# Antibody substitutions at a mixed polar and aromatic site on a WYL domain

A binder at this site had to cover exposed hydrophobic side chains while accommodating the charged ones beside them. The surface combined tryptophan, phenylalanine and valine with arginines and a run of acidic residues, and burying such charges without polar partners is generally costly. The target was a WYL domain-containing protein from an unclassified Streptomyces, possibly one domain of it, and the binder was an antibody Fv. All structures and binding outcomes here were predicted, with no affinity measurements behind them.

Target sequence: MIRTLRTARRSLRAALAAGRHMVSAAISAHHRLLVRLLAAADTGAVVRIRYQDQHGTVSVRDISPHTLRPTNAGDITVRAFDWRDGEDTTFRTDRIQLAA

Starting Fv: VH: QVQLQESGPGLVKPSETLSLTCSISGVSISRYSWSWIRQSPGKGLEWIGYILDSEFTYYNPSLKSRLTISVDTSKNQFSLKITSVTAADTAVYYCASAPLRRGVSLEYWGQGTPVTVSS VL: EIVLTQSPATLSVSPGGRASLSCRASQSISKYLSWYQQKPGQAPRLVIYGASKLATDISPRFSGSRSGTDFNLTISRMQSGDFAVYFCQQAYGYVVTFGQGTKLEIK

Predicted starting complex, target first:
């Protein structure tokens, strides 16, 4: 019984640590994205992004950010010049990944 | 303000490489789009390619296999190479630029440099 | 490839008159289309960007408009410096194309 309880505690601890690492990595990735977009909005620099639209379609775009702002729903959006389409477009930052 | 000047040989032999340099003054090469455009007799303007923010390069698909656009930030220059040239590459060559948020709405142009491809 | 077809090829206008130049795209493109002016022996000069926005130091006598895939450049009260060749340009999909040009000449 004592060995079985220690094994169960070890498994639970490992699962919680894995969950904390995944959440921390996701927060860190989104934070790095926002920092990169804010820096680019200040300078007008180009950022290459991977964007997933509302239908799940993924595209790669080069953008020149103008401004970031929160929406009423609490999302953060970026208004940027989209080099692919040659126009200003609004992107949801929760749908963006930096393209390495 | 922003000033661009093309330089390079005015005469190139067929099958050789055309090589041009655009010297930039008044701004740093970062934060702008940089384009090469050519204009041949009897034709309109033809886009060759552009580079964004000294990093991302896009070429005219009809020329892509023969093109290289590169940047030297330390000299504030960008360059064009076209390999295996023919008489069809005879043109006046322009370098041009715009602030990145304006896309390829080319506000600044060099004076142009004529290049002839001839034996 | 996106083709920009300009019309007319040549347009004759009296000084003080009004010119209207057309550029038609072969497919739906971005809303951002540029117009350039070129005089003999000179590089092109940006006059309109984003279909309708005036470039730096361009007279408000120049105006641009869009209807679907049709774009127009209008020059009112023509002055001697306005007689030139005009080109339209688009950049959809990372590929840039120019129209073939319209020569605007004195009548």
């Amino acid at each position: 019984m004592i060995r079985t309880l220690r094994t169960a505690r070890r498994s639970l601890r490992a699962a919680l640590a894995a969950g904390r690492h995944m959440v921390s990595a996701a927060i860190s990735a989104h934070h790095r994205l926002l920092v990169r977009l804010l820096a680019a909005a200040d300078t007008g620099a180009v950022v290459r992004i991977r964007y997933q639209d509302q239908h799940g379609t993924v595209s790669v775009r080069d953008i020149s950010p103008h401004t970031l702002r929160p929406t009423n729903a609490g999302d953060i959006t970026v208004r940027a010049f989209d080099w692919r389409d040659g126009e200003d477009t609004t992107f949801r930052t929760d749908r963006i990944q930096l393209a390495a | 303000q922003v000033q661009l000047q093309e330089s390079g040989p005015g005469l190139v032999k067929p099958s050789e490489t055309l090589s041009l340099t655009c010297s930039i003054s008044g701004v740093s090469i970062s934060r702008y789009s940089w384009s090469w455009i050519r204009q041949s007799p009897g034709k309109g303007l033809e886009w060759i390619g552009y580079i964004l923010d000294s990093e991302f390069t896009y070429y005219n698909p009809s020329l892509k296999s023969r093109l290289t656009i590169s940047v030297d930030t330390s000299k504030n220059q960008f360059s064009l190479k076209i390999t295996s040239v023919t008489a069809a590459d005879t043109a006046v060559y322009y370098c041009a630029s715009a602030p990145l948020r304006r896309g390829v709405s080319l506000e600044y142009w060099g004076q142009g440099t004529p290049v002839t491809v001839s034996s | 490839e996106i083709v920009l077809t300009q019309s007319p090829a040549t347009l004759s206008v009296s000084p003080g008159g009004r010119a209207s130049l057309s550029c038609r795209a072969s497919q739906s493109i971005s809303k951002y289309l540029s117009w350039y002016q070129q005089k003999p022996g000179q590089a092109p000069r940006l006059v309109i960007y984003g279909a309708s926005k005036l470039a730096t130091d361009i007279s408000p006598r120049f105006s641009g408009s869009r209807s679907g895939t049709d774009f127009n450049l209008t020059i009112s009260r023509m002055q001697s410096g306005d007689f030139a060749v005009y080109f339209c340009q688009q950049a959809y999909g990372y590929v840039v194309t120019f129209g073939q040009g319209t020569k605007l000449e004195i009548k």

Numbering runs sequentially along each chain. Antibody residues are marked heavy or light, and unmarked residues belong to the target. Each design was compared with its parent, the best design up to that point.

At the start, the heavy chain covered target loop residues A45 and V46 and reached the strand residues R48 and D62. The light chain lay along the loop and strand from R84 to D88, and both chains touched W83.

## Design 1: heavy R31N, L100P and V104R

Heavy R31, in CDR-H1, rested against T43. In CDR-H3, heavy L100 covered A45, V46 and W83, and heavy V104 also touched W83. With all three replaced, the modelled interface deteriorated sharply.

No reliable pose emerged. Proline could have distorted the loop, and arginine put a charge where a hydrophobic side chain had met the tryptophan, but the effects could not be separated.

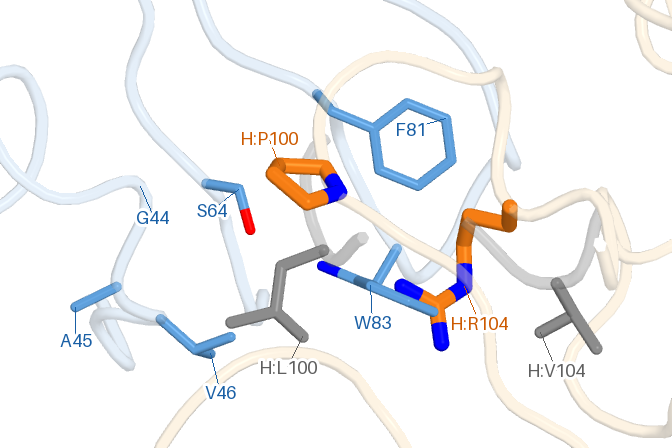
Heavy L100P and V104R overlaid on the parent's pose near V46 and W83, with old side chains in gray, new ones in orange and target residues in blue. The close-ups each come from a single predicted structure, whose polar contacts are dashed; the description keeps to bonds found in a majority of the models.

## Design 2: light G93D

Light G93, in CDR-L3, formed a backbone-to-backbone hydrogen bond with R84. Aspartate here was predicted to impair binding severely.

The complex could not be modelled with confidence. Although an acid beside an arginine looks attractive, the existing bond belonged to the main chain and may have depended on glycine's small size or conformational freedom.

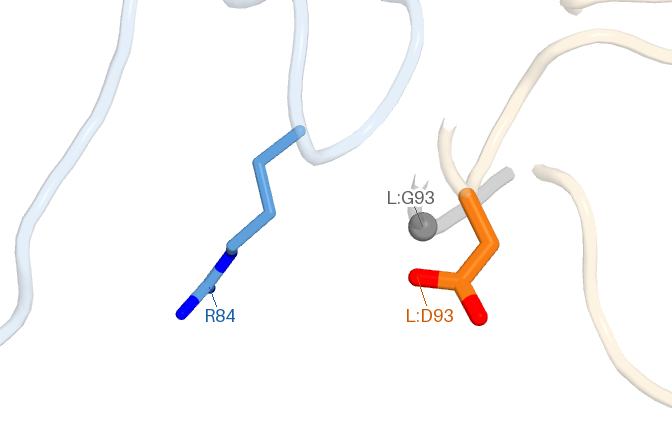
Light G93D superimposed on the parent's pose beside R84.

## Design 3: light Y92H

The ring of light Y92 lay against D85. Exchanging it for histidine left the prediction essentially unchanged.

Light H92 kept that contact and added a hydrogen bond to the D85 backbone, which perhaps only offset the smaller ring. The substitution was not retained.

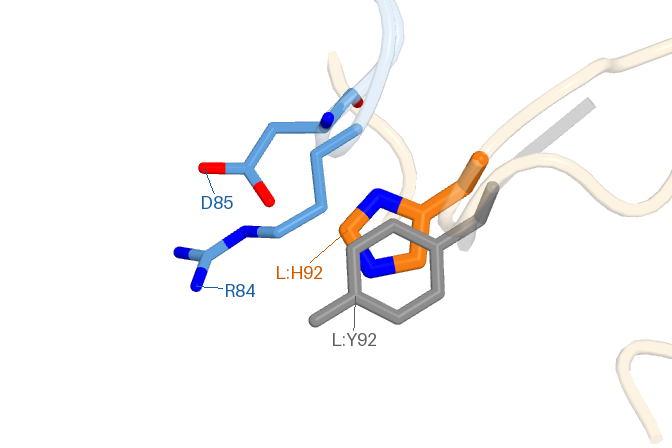
Light Y92H with target residues R84 and D85.

## Design 4: light Y32N

In CDR-L1, light Y32 covered G86 and E87 and hydrogen-bonded to D88. The asparagine variant came out level with the parent in the prediction.

Light N32 sat against D85 and G86, while light S30 gained a hydrogen bond to E87. The loop apparently had more than one way to meet this acidic stretch. The parent was kept.

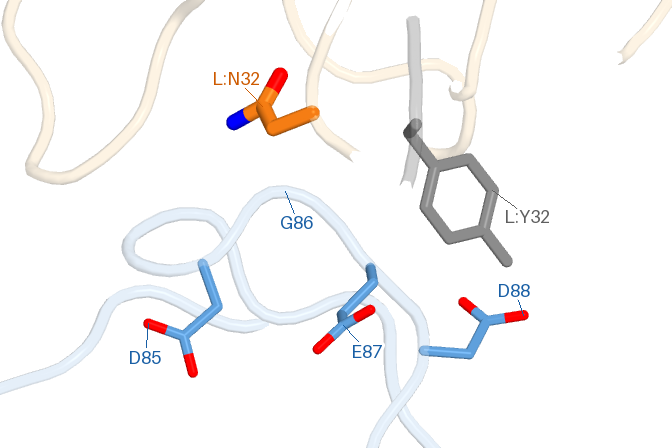
Light Y32N beside the target segment from D85 to D88.

## Design 5: heavy F56Y and R101I, light K31H

Heavy F56, in CDR-H2, leaned on V46 and R48, and light K31 only grazed E87. Heavy R101 hydrogen-bonded to the backbones of A41 and P65 and touched H66. Together, the substitutions were expected to reduce affinity greatly.

The model gave no dependable arrangement. Isoleucine cannot supply arginine's side-chain hydrogen bonds, making heavy R101I a plausible cause, though it was never tested alone.

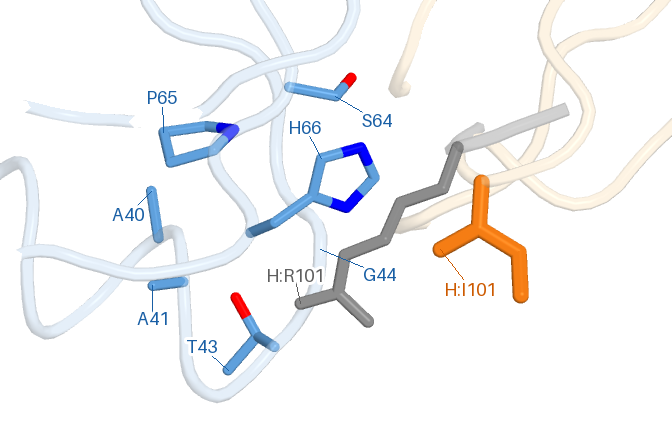
Heavy R101I placed on the parent's pose near A41, P65 and H66.

## Design 6: heavy F56Y, light Y32S and Y94D

Heavy F56 bordered V46 and R48, and light Y32 spanned G86 to D88. Light Y94 lay against W83 and R84 and hydrogen-bonded to the D62 backbone. This design came out far behind in the prediction.

Its pose was uncertain. Aspartate at light 94 removed a ring from W83 and may have brought like charge toward D62, but either accompanying substitution could also have contributed.

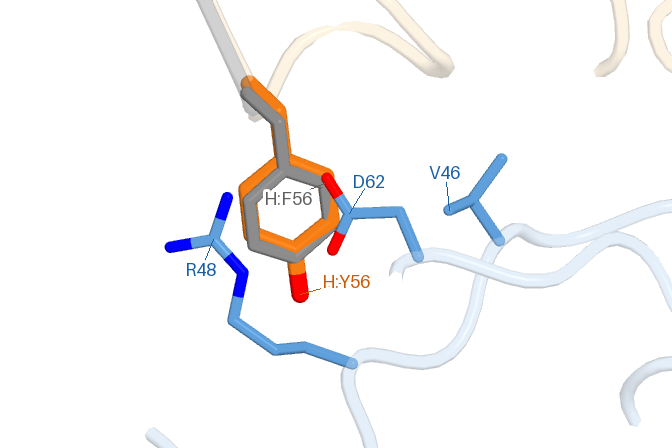
Heavy F56Y with V46, R48 and D62.

## Design 7: heavy F56W, light Y92E

This pair enlarged the ring that touched V46 and R48 and replaced the tyrosine resting on D85 with an acid. The modelled interface deteriorated.

No trustworthy contacts could be read. Repulsion between light E92 and D85 would fit the earlier tolerance of histidine there, although crowding by heavy W56 was also possible.

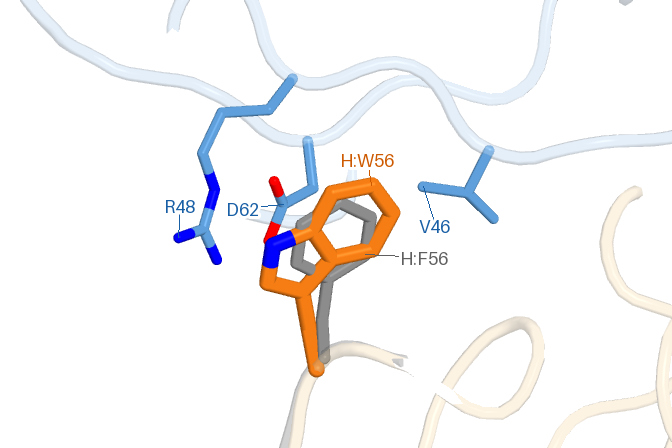
Heavy F56W beside V46, R48 and D62.

## Design 8: heavy Y50L

Heavy Y50, in CDR-H2, was one of the side chains surrounding W83. Leucine in its place was expected to reduce affinity substantially.

With only this substitution, the model lost confidence in the pose. Hydrophobicity alone seemed insufficient, and the tyrosine's shape may have mattered for meeting W83 or supporting neighboring loops.

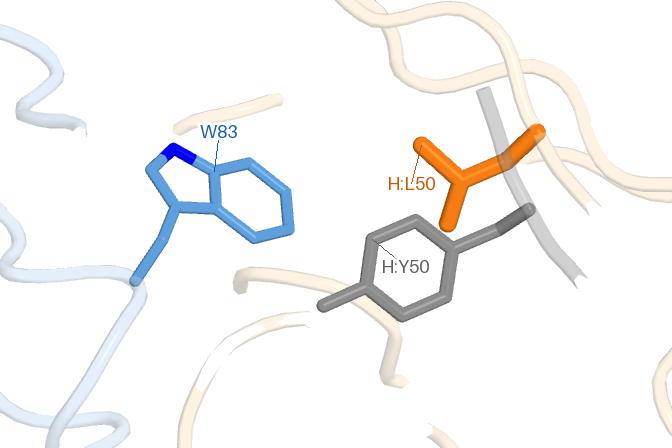
Heavy Y50L next to W83.

## Design 9: heavy R31S and V104K, light Y94E

Heavy R31 touched T43, heavy V104 touched W83, and light Y94 linked W83 and R84 with the D62 backbone. The combination was predicted to impair binding.

No convincing pose was obtained. As in designs 1 and 6, charge had replaced nonpolar surface beside W83, which suggested a shared cause without isolating one.

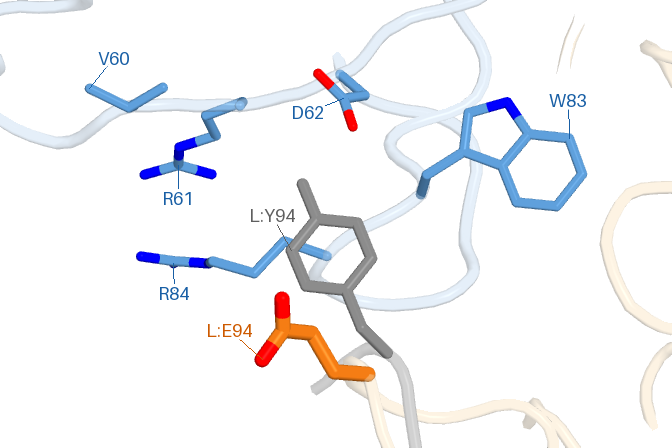
Light Y94E overlaid on the parent's pose near D62, W83 and R84.

## Design 10: light S30G

Light S30 made only marginal contact with D85 and G86. With glycine there, the modelled interface improved, and this design became the parent.

Light G30 had no persistent target contact. Heavy L52 reached D62, and light Y32 shifted toward D85, giving up E87 and its hydrogen bond to D88. Heavy Y50 lost its packing against W83, so that contact alone could hardly explain design 8. Greater loop flexibility may have helped, but the contacts did not clearly account for the gain.

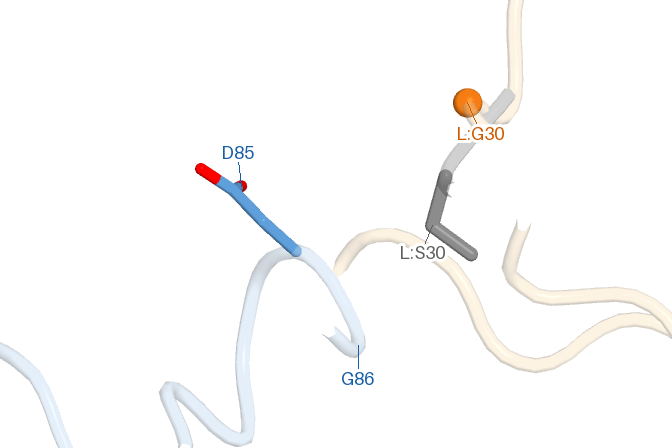
Light S30G near D85 and G86.

## Design 11: heavy G103M, light Y32D

Heavy G103 brushed F81 and W83, while light Y32 now rested on D85 and G86. In the prediction, the variant fell far behind its parent.

Its placement on the target was unresolved. Methionine may not have fitted the space occupied by glycine, or the short aspartate may have sat poorly against the acidic loop.

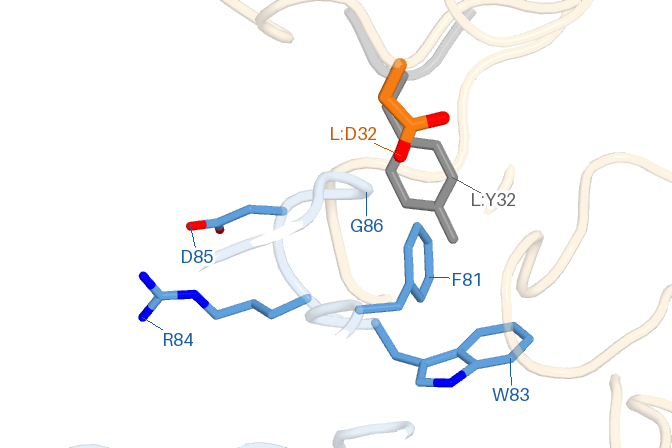
Light Y32D superimposed on the parent's pose near F81, D85 and G86.

## Design 12: heavy L100V

In this parent, heavy L100 lay against V46 and W83. Shortening it to valine was expected to reduce affinity.

Heavy V100 kept W83 but touched S64 in place of V46. Heavy R31 gained a hydrogen bond to the D42 backbone, whereas heavy R101 lost its bond to the A41 backbone, and heavy L52 and F56 drew away from D62. Leucine's longer reach probably helped seat the surrounding loops.

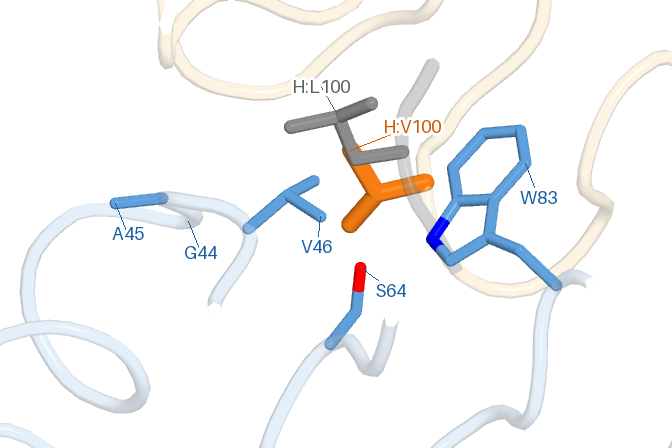
Heavy L100V with V46, S64 and W83.

## Design 13: heavy L52Y, D53F and F56N

All three positions lay in CDR-H2. Heavy L52 touched V46, D62 and W83, heavy D53 met V46 and hydrogen-bonded to its backbone, and heavy F56 touched V46, R48 and D62. Binding was predicted to be greatly impaired.

No pose could be assigned with confidence. Adjacent new aromatic rings might have overcrowded the surface around V46, although no substitution was tested separately.

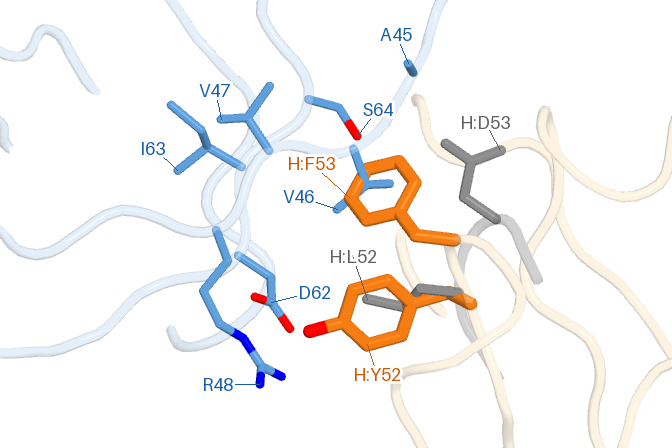
Heavy L52Y and D53F placed on the parent's pose around V46, R48 and D62.

## Design 14: heavy F56N, light Y32E and A91L

Heavy F56 covered V46, R48 and D62, light Y32 lay on D85 and G86, and light A91 scarcely reached R84. This design came out ahead in the prediction, and all three substitutions were carried forward.

Heavy N56 hydrogen-bonded to R48. Light L91 nestled against F81 and W83, and light E32 touched F81 and G86, forming a main-chain hydrogen bond with the latter. Heavy Y50 regained W83, and heavy L100 and R101 reached G44, while heavy L52 left D62 and heavy D53 let go of V46.

Filling space beside the target's aromatic rings was a plausible benefit, but credit belonged to the combination. The result also showed that asparagine at heavy 56 and an acid at light 32 could be accommodated, despite designs 13 and 11.

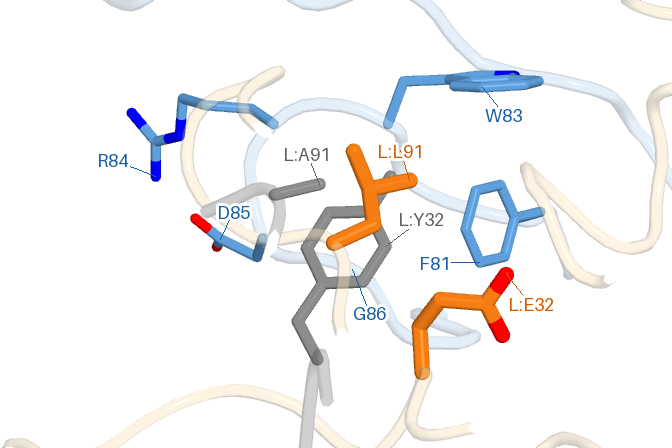
Light Y32E and A91L beside F81, W83 and G86.

## Design 15: heavy D53N, light G30S

Heavy D53 no longer held a lasting contact, and light G30 only skimmed D85, G86 and E87. Neutralizing the aspartate and restoring the serine was expected to enhance affinity, and both substitutions were kept.

Heavy N53 merely grazed V46, but light S30 lay against G86 and E87 and hydrogen-bonded to the G86 backbone. Light K31 and E32 traded their main-chain bonds with G86 for hydrogen bonds to E87 and the D88 backbone, respectively. Light E32 also moved from F81 to E87. Serine may have suited the loop better after design 14 had changed its neighbors, though heavy D53N could have contributed.

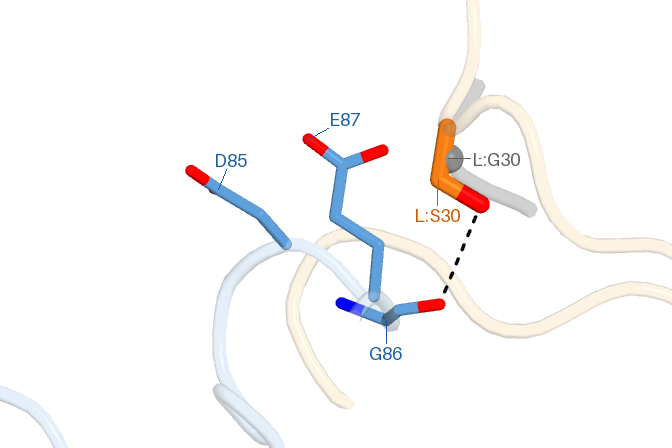
Light G30S with D85, G86 and E87.

## The resulting Fv

Design 15 was the best overall, with a confidently modelled interface, and came out far ahead of the start in the prediction. It carried heavy D53N and F56N and light Y32E and A91L.

Final Fv: VH: QVQLQESGPGLVKPSETLSLTCSISGVSISRYSWSWIRQSPGKGLEWIGYILNSENTYYNPSLKSRLTISVDTSKNQFSLKITSVTAADTAVYYCASAPLRRGVSLEYWGQGTPVTVSS VL: EIVLTQSPATLSVSPGGRASLSCRASQSISKELSWYQQKPGQAPRLVIYGASKLATDISPRFSGSRSGTDFNLTISRMQSGDFAVYFCQQLYGYVVTFGQGTKLEIK

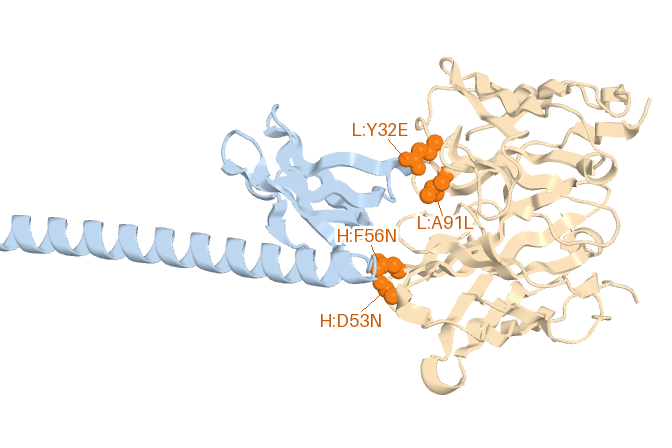
The whole complex, with the target in pale blue, the binder in pale orange and side chains differing from the start as orange spheres.

## What the predictions favored

The predictions favored enclosing W83 with uncharged side chains: heavy S33, Y50, L52 and V104 and light L91 and Y94. Heavy L52 also covered V46, and light L91 reached F81. Single substitutions gave the clearest preferences, for tyrosine over leucine at heavy 50, leucine over valine at heavy 100, and glycine over aspartate at light 93.

Around that center, the favored designs supplied hydrogen-bonding partners. Heavy Y58 met R48 and D62, and heavy R101, light G93 and light Y94 engaged the backbones of A41, R84 and D62, respectively. Light residues 30 to 32 followed G86 to D88, although the choice at light 30 appeared to depend on context and light E32 left like charges close together at D88. A neutral ring against D85 sufficed at light 92.

The predictions argued against charges at heavy 104 or light 94, an acid at light 92, extra bulk in CDR-H2 or at heavy 103, and removal of heavy R101. Those warnings came from combined substitutions with uncertain poses, so they were more tentative than the single-substitution preferences.